Shaping an antibody Fv against a DUF192 protein

This site poses a problem of mixed chemistry: aromatic and aliphatic side chains need covering, but many sit on loops whose backbone groups need hydrogen-bond partners once water is displaced. The target is a DUF192 domain-containing protein from Proteiniclasticum, and the binder is an antibody Fv. All structures and binding effects here are computed predictions, not measurements.

Target: MTVVLKKENGEVLLENLKEAQGFMGRFKGLMGKTSLPDNEGLRITPCNSIHCFFMRMNIDVLFLDENLCVVHTIFDMKPWRISKVIRGAKSVVEAESGVFQGKVKVGDCLSIGT

Starting Fv: VH: QVQLVQSGAEVKKPGSSVKVSCKASGGNPKEYLISWVRQAPGQGLEWMGWITFAADQTNYAQKFQGRVIITADESSNTAYMELNSLKSEDTAVYYCAKGVPTGGHYLMASGGVVMAIWGQGTMVTVSS VL: DIVLTQTPLSLPVSLGDQASISCRSSQSLLNSNYGNNLHWYLQKPGQSPKLLIYKVSNRFSGVPDRFSGSGSGTDFTLKISRVEAEDLGVYFCSQEGVLVRYTFGAGTKLELK

Computed backbone of the complex, before any changes:
């Protein structure tokens, strides 16, 4: 299932937000790739910490509370890193590095829809 | 194919320290996540911590925090586990194990990591 | 920390029997990016543990198809359709979560009657 991620002002951040488990079914065809398709992001729920072990691309990461408000960001997170446990985070959205930087800050509230 | 070879058995007195080595061969050292797991005689498995070679980053089980030090030497492809202030309860076989991703790992954060490759174990006996 | 409870702790069998081992988690292991990160290891006498099944039901390389895993959330099962002598030993379930912090069940000893 794909949905759109937006800021409260209506600005579209991702046109193709997926739950990570759904992404796994596509992954066989992505073997050896170093990027996601344009406008694609992955949501991880429940989640208050992430690791990039074995990854082969840099990502931008948003940590969201239960109201989808941003409580923490990590931009250009390199492989083989692990974040701290982020208090108040209930989910994480990841996208390719550069997608959120300059567009999203702590305190922004987002919406997920069609 | 990755193989893990550990240092030999040790006999220690209470209050001392032990340092066990785990030498890896094969694979790419920058992709090593090495865990240490112990097993007391007749008992189950107990995870102690891990280290990533790429980031030189460690994580320790709460039970061993403050007593265990896990290190890596990239030049020799060797991980080390040091356990301090030994007690008789620390008598166990100590294993190293290499993590392997369970899928989705190249493009998705927080993929599962399973201990697929194990060393032969190192018996450490602590006796007074 | 997540506690894994295995039953039974000892499972006497005859060769050729079907065997079933249970692992129950103190909290759900279901995660949107992994599914259930519940794994099974076999430790034969005098040997290191060996990975048998990962992510509930996936057989690791070289593991015979007489081994199967099932379950979701908090309740998981390992089955052996026809026990062979090489299957004797102690079976452990494990999980690691998103923080990659491992815990193990206490083990189930599969042994001859």
């Amino acid at each position: 299932m794909t949905v759109v991620l937006k800021k409260e002002n209506g600005e579209v951040l991702l046109e193709n937000l997926k739950e990570a488990q759904g992404f796994m079914g596509r992954f066989k065809g992505l073997m050896g790739k170093t990027s996601l398709p344009d406008n694609e992001g992955l949501r991880i729920t429940p989640c208050n910490s992430i690791h990039c072990f074995f990854m082969r691309m840099n990502i931008d990461v948003l940590f969201l509370d239960e109201n989808l408000c941003v409580v923490h960001t990590i931009f250009d997170m390199k492989p083989w890193r692990i974040s701290k446990v982020i208090r108040g985070a209930k989910s994480v959205v990841e996208a390719e590095s550069g997608v959120f930087q300059g567009k999203v800050k702590v305190g922004d509230c987002l919406s997920i829809g069609t | 194919q990755v193989q893990l070879v550990q240092s030999g058995a040790e006999v220690k007195k209470p209050g001392s320290s032990v340092k066990v080595s785990c030498k890896a061969s094969g694979g790419n050292p920058k992709e090593y996540l090495i865990s240490w797991v112990r097993q007391a005689p007749g008992q189950g498995l107990e995870w102690m911590g891990w280290i990533t070679f790429a980031a030189d980053q460690t994580n320790y089980a709460q039970k061993f925090q403050g007593r265990v030090i896990i290190t890596a030497d990239e030049s020799s492809n060797t991980a080390y586990m040091e356990l301090n202030s030994l007690k008789s309860e620390d008598t166990a076989v100590y294993y190293c194990a290499k993590g392997v991703p369970t899928g989705g790992h190249y493009l998705m954060a927080s993929g599962g990591v399973v201990m697929a490759i194990w060393g032969q174990g190192t018996m450490v006996t602590v006796s007074s | 920390d997540i506690v894994l409870t295995q039953t039974p702790l000892s499972l006497p069998v005859s060769l050729g029997d079907q065997a079933s081992i249970s692992c129950r988690s103190s909290q759900s292991l279901l995660n949107s990016n992994y599914g259930n990160n519940l794994h099974w290891y076999l430790q034969k006498p005098g040997q290191s543990p060996k990975l048998l099944i990962y992510k509930v039901s996936n057989r690791f390389s070289g593991v015979p198809d007489r081994f199967s895993g099932s379950g979701s959330g908090t309740d998981f099962t390992l089955k052996i359709s026809r026990v062979e002598a090489e299957d004797l030993g102690v079976y452990f379930c494990s999980q690691e979560g998103v923080l990659v912090r491992y815990t193990f069940g206490a083990g189930t000893k599969l042994e001859l009657k």

The prefixes H: and L: mark the antibody's heavy and light chains, each numbered sequentially; unprefixed residues belong to the target. Initially, CDR-H3 runs across L30–L36 and I50–M57, CDR-H1 and CDR-H2 cover F53 and W80, and the light chain meets I44–P46, H51 and F53. Each variant is built on the best design so far, the working design.

The first variant, H:Y106→E with H:L107→H, is predicted to roughly match the starting design, which stays. In CDR-H3, glutamate keeps the backbone pairing with R56 but loses tyrosine's contact with M31 and G32. Histidine retains only T34, L36 and M57 from leucine's broad footprint. New light-chain contacts with E19 and S49 may compensate.

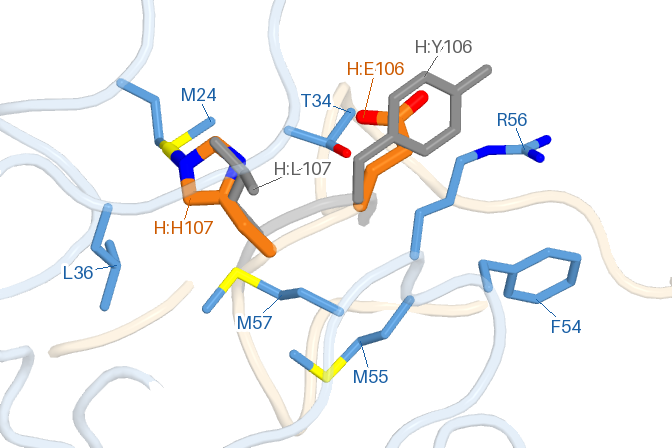
H:Y106→E and H:L107→H near T34, L36, R56 and M57, with old side chains gray, new ones orange and target residues blue. Only one of the repeated predictions is pictured each time, with dashes for its possible hydrogen bonds; some don't hold up in repeat predictions, and the text doesn't count them.

Probably, L:V100→K leaves the Fv binding far less tightly, and it is dropped. This CDR-L3 valine rests against H51 and F53. No reliable bound arrangement emerges for lysine, so I can only infer that a long, charged side chain suits these rings poorly.

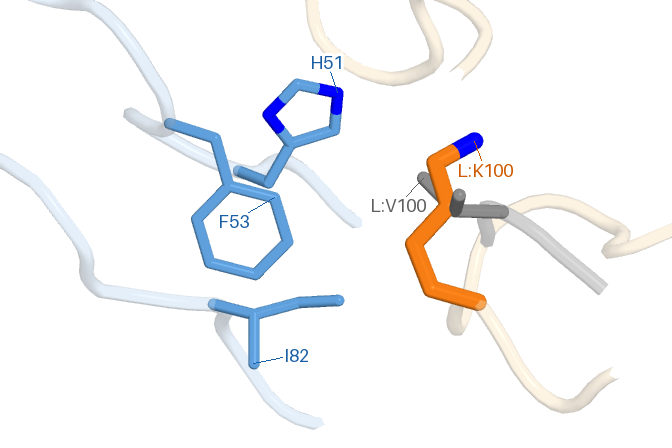
L:V100→K beside H51, F53 and I82.

With H:W50→F and H:S110→Q in place, the Fv appears in the model to outbind the working design, and both are kept. The smaller CDR-H2 ring still covers F53, while H:T52 gains a hydrogen bond to the W80 backbone and H:A55 and H:Q57 reach R81. In CDR-H3, glutamine loses serine's bonds to H51, and L:S32 also gives up backbone bonds. Closer seating of CDR-H2 may outweigh these losses, though neither mutation can be credited alone.

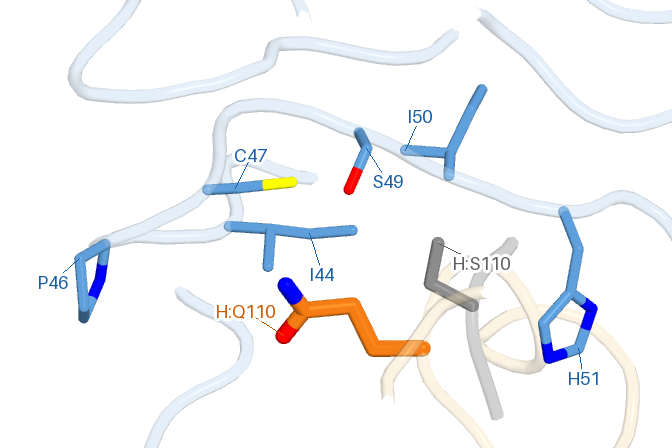
H:S110→Q among I44, C47, S49 and H51.

In the computed complex, the variant carrying H:G99→T, L:S32→P and L:V100→Y binds far less favorably and is discarded. The glycine only grazed F54, and the serine Q21, T45 and P46. Proline removes a backbone NH, and tyrosine might crowd H51 and F53 where valine fitted, but there is no trustworthy structure to identify the cause.

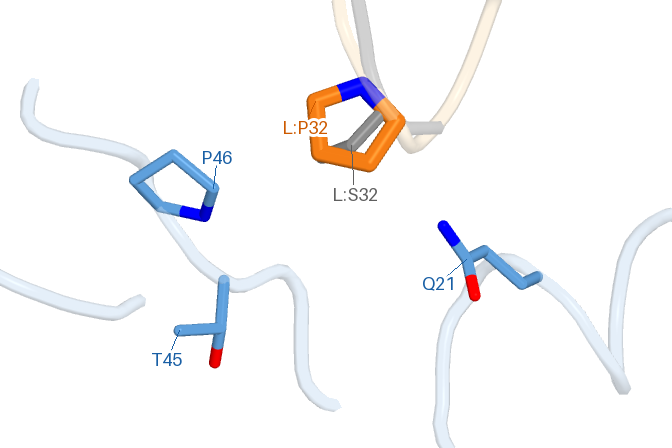
L:S32→P near Q21, T45 and P46.

The pair H:K30→V and H:Q57→K is predicted to fall far below the working design, which stands. The CDR-H1 lysine bonded to W80 through its backbone; the CDR-H2 glutamine lay against R81 and I82 and bonded to the I82 backbone. Disturbing this edge could be costly, although the variant cannot be placed confidently enough to tell.

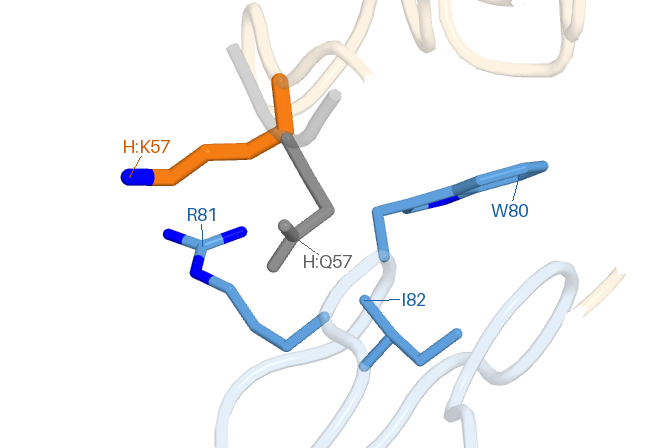
H:Q57→K alongside W80, R81 and I82.

Together, H:Q110→H, L:S32→N and L:Y34→N are expected to weaken binding, and are left behind. Histidine settles against I44, but neither CDR-L1 asparagine maintains its predecessor's faint contacts. CDR-H2 also loses its recent W80 bond and R81 packing, which may matter more than the local changes.

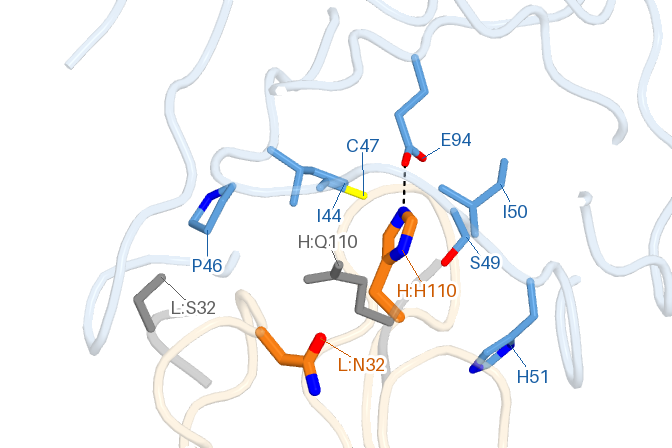
H:Q110→H and L:S32→N with I44, P46, S49 and H51.

With H:G111→R, the modelled Fv outbinds the working design by a wide margin and replaces it. This CDR-H3 position keeps its backbone bond to H51, while the new side chain lies against F54 and hydrogen-bonds to its backbone. Arginine plausibly suits the spot by combining a long packing surface with a hydrogen-donating tip. H:Y106 and H:Q110 also gain bonds to the K33 and S49 backbones, respectively, although CDR-H2 loses its W80 bond and R81 packing.

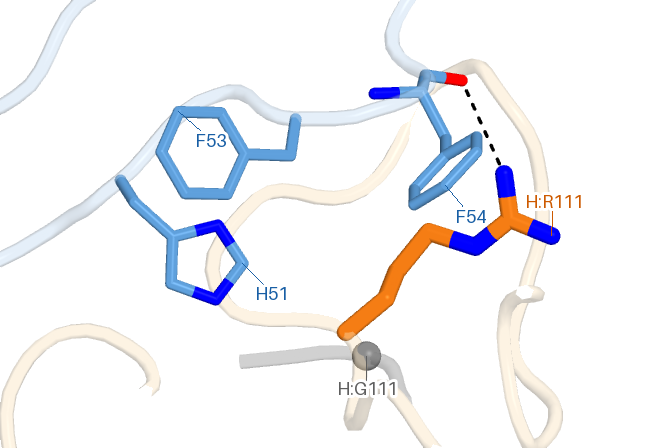
H:G111→R beside H51, F53 and F54.

In the predicted complex, H:P101→I binds far less favorably, so proline stays. Both residues contact F54, but the binding orientation shifts: H:H105 loses F27 and its bond to the L30 backbone, and H:Y106 loses its K33 bond. Despite new packing elsewhere, I suspect the loop misses proline's constraint on its shape.

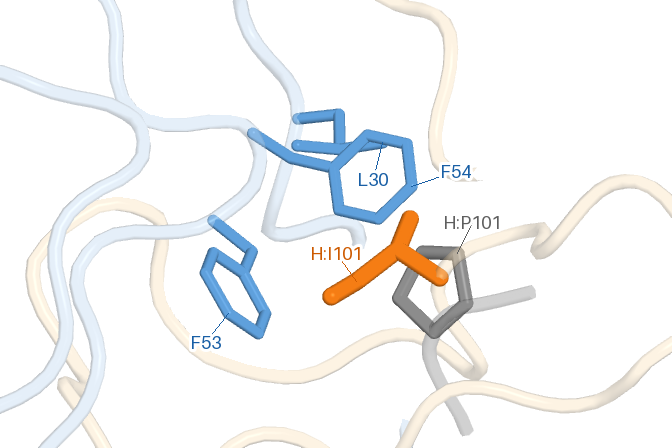
H:P101→I near L30, F53 and F54.

H:P101→D is predicted to trail the working design badly and is rejected. F54 contact again survives, and the same L30 and K33 bonds disappear, though H:Y106 finds E40. Similar damage from a greasy and a charged replacement supports a structural role for proline.

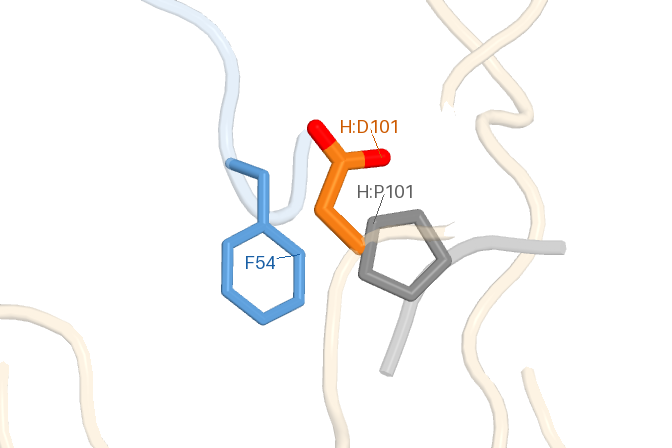
H:P101→D next to F54.

Probably, H:G99→T, L:Y34→G and L:E96→Q together tighten binding in the model, and all are carried forward. Threonine still only skims F54, glycine trades tyrosine's A20 packing for a glancing contact with Q21, and the CDR-L3 glutamine, like the glutamate, has no stable target contact. CDR-H2 regains its W80 bond and R81 packing, while the H:E31 salt bridge to R56 and bonds to L30 and T45 go. These contacts do not clearly explain the gain, but threonine, earlier part of a losing set, is tolerated here.

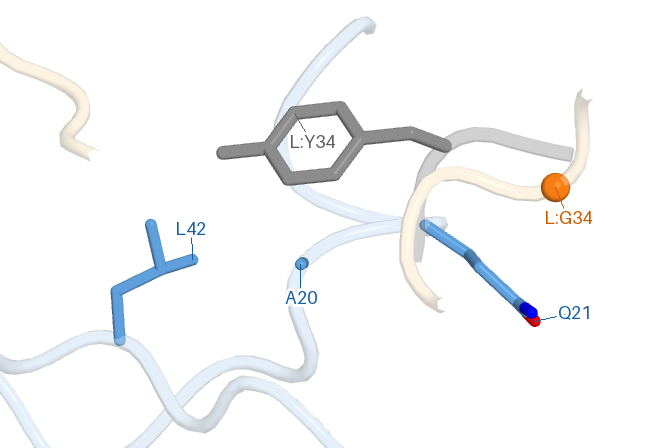
L:Y34→G near A20, Q21 and L42.

With H:K30→F, H:T52→I and H:N59→A, predicted binding falls far short of the working design, which is retained. The lysine brushed W80, the asparagine met I82, and the threonine touched F53 and W80 while bonding to the W80 backbone. Isoleucine lacks that hydroxyl and alanine has less reach, but without a dependable structure these remain possible explanations.

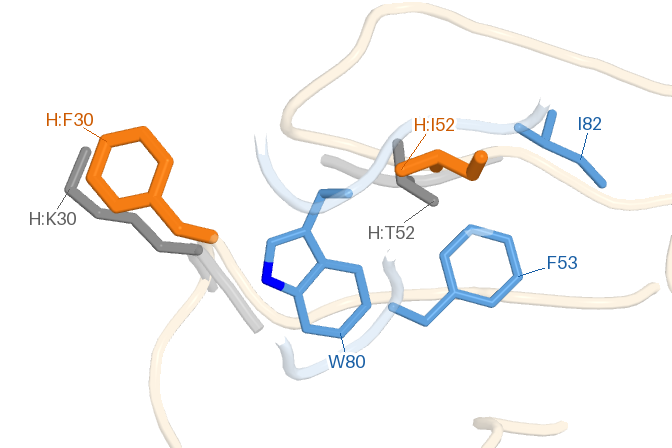
H:T52→I and H:K30→F around F53, W80 and I82.

In the computed complex, H:V100→Q binds about as favorably as the working design, and valine stays. Either side chain at this CDR-H3 position merely grazes F54, which probably explains the indifference to polarity.

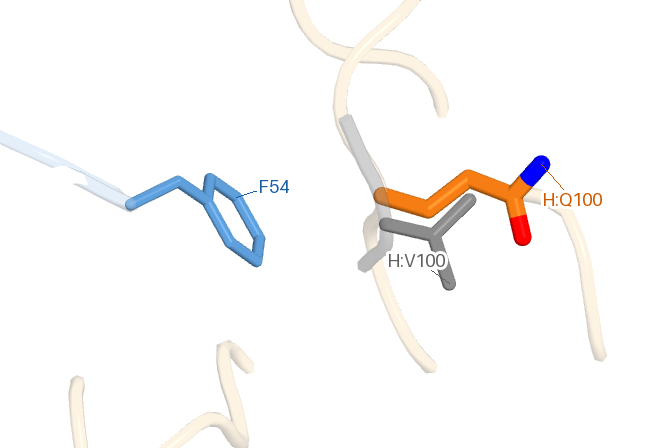
H:V100→Q near F54.

H:G104→N is predicted to underperform the working design greatly and is set aside. Glycine lay lightly against M24 and F27; asparagine contacts M31. Its CDR-H3 neighbors gain some packing, but H:H105 leaves L30 and H:Y106 loses its bonds to the L30 and G32 backbones. Glycine may permit a turn that positions them.

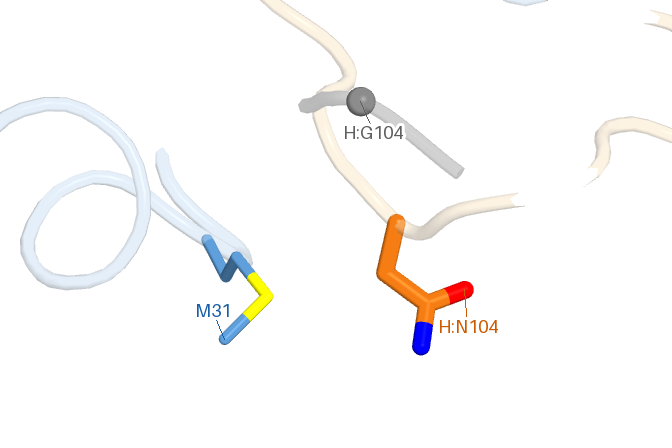
H:G104→N beside M31, with the old binder overlaid on the new pose.

Combining H:Q57→E, H:Q110→S and H:R111→S is expected to leave binding much weaker, and the working design stands. Glutamate still touches I82 but loses the bond to its backbone and the R81 contact, and neighboring CDR-H2 contacts loosen. The serines preserve the H51 bonds but give up glutamine's reach to S49 and I50 and arginine's hold on F54. Arginine's earlier solo gain suggests that its removal contributes.

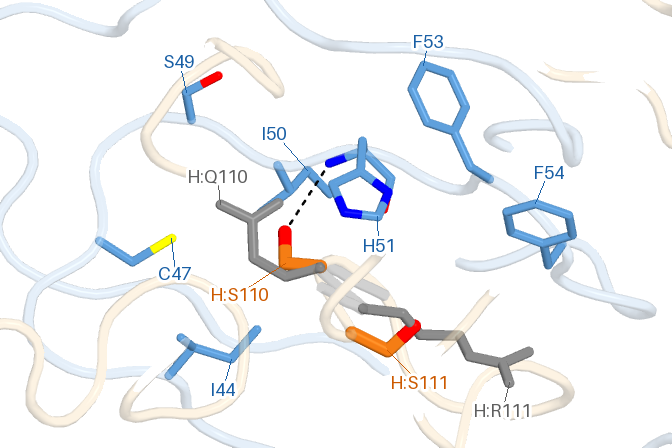
H:Q110→S and H:R111→S along S49, I50, H51 and F54.

The best design overall carries H:W50→F, H:G99→T, H:S110→Q, H:G111→R, L:Y34→G and L:E96→Q. It is predicted to bind far better than the start, with a confidently modelled interface.

Final Fv: VH: QVQLVQSGAEVKKPGSSVKVSCKASGGNPKEYLISWVRQAPGQGLEWMGFITFAADQTNYAQKFQGRVIITADESSNTAYMELNSLKSEDTAVYYCAKTVPTGGHYLMAQRGVVMAIWGQGTMVTVSS VL: DIVLTQTPLSLPVSLGDQASISCRSSQSLLNSNGGNNLHWYLQKPGQSPKLLIYKVSNRFSGVPDRFSGSGSGTDFTLKISRVEAEDLGVYFCSQQGVLVRYTFGAGTKLELK

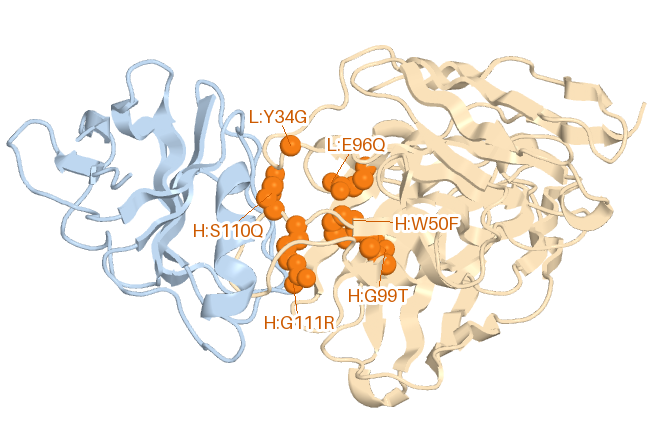
The final complex, with the target pale blue, the binder pale orange and side chains that differ from the start as orange spheres.

The predictions favor a binder that covers F53, F54 and W80 while hydrogen-bonding to the surrounding loop backbones. The clearest preference is arginine at H:111, which does both at F54. Around it, CDR-H3 does best with proline at H:101 and glycine at H:104, apparently for shape, and uses glutamine at H:110 along S49–H51. H:Y106 and H:L107 make broad contacts yet tolerate a joint polar replacement.

On evidence from combined mutations, the predictions also favor phenylalanine at H:50 against F53, and neutral hydrogen-bonding side chains, H:T52 and H:Q57, along W80–I82. A compact hydrophobic residue at L:100 appears to suit H51 and F53. The changes to avoid are bulk or charge there, replacement of the CDR-H3 proline or H:G104, and swaps that keep a packing contact while sacrificing bonds to the target's backbone.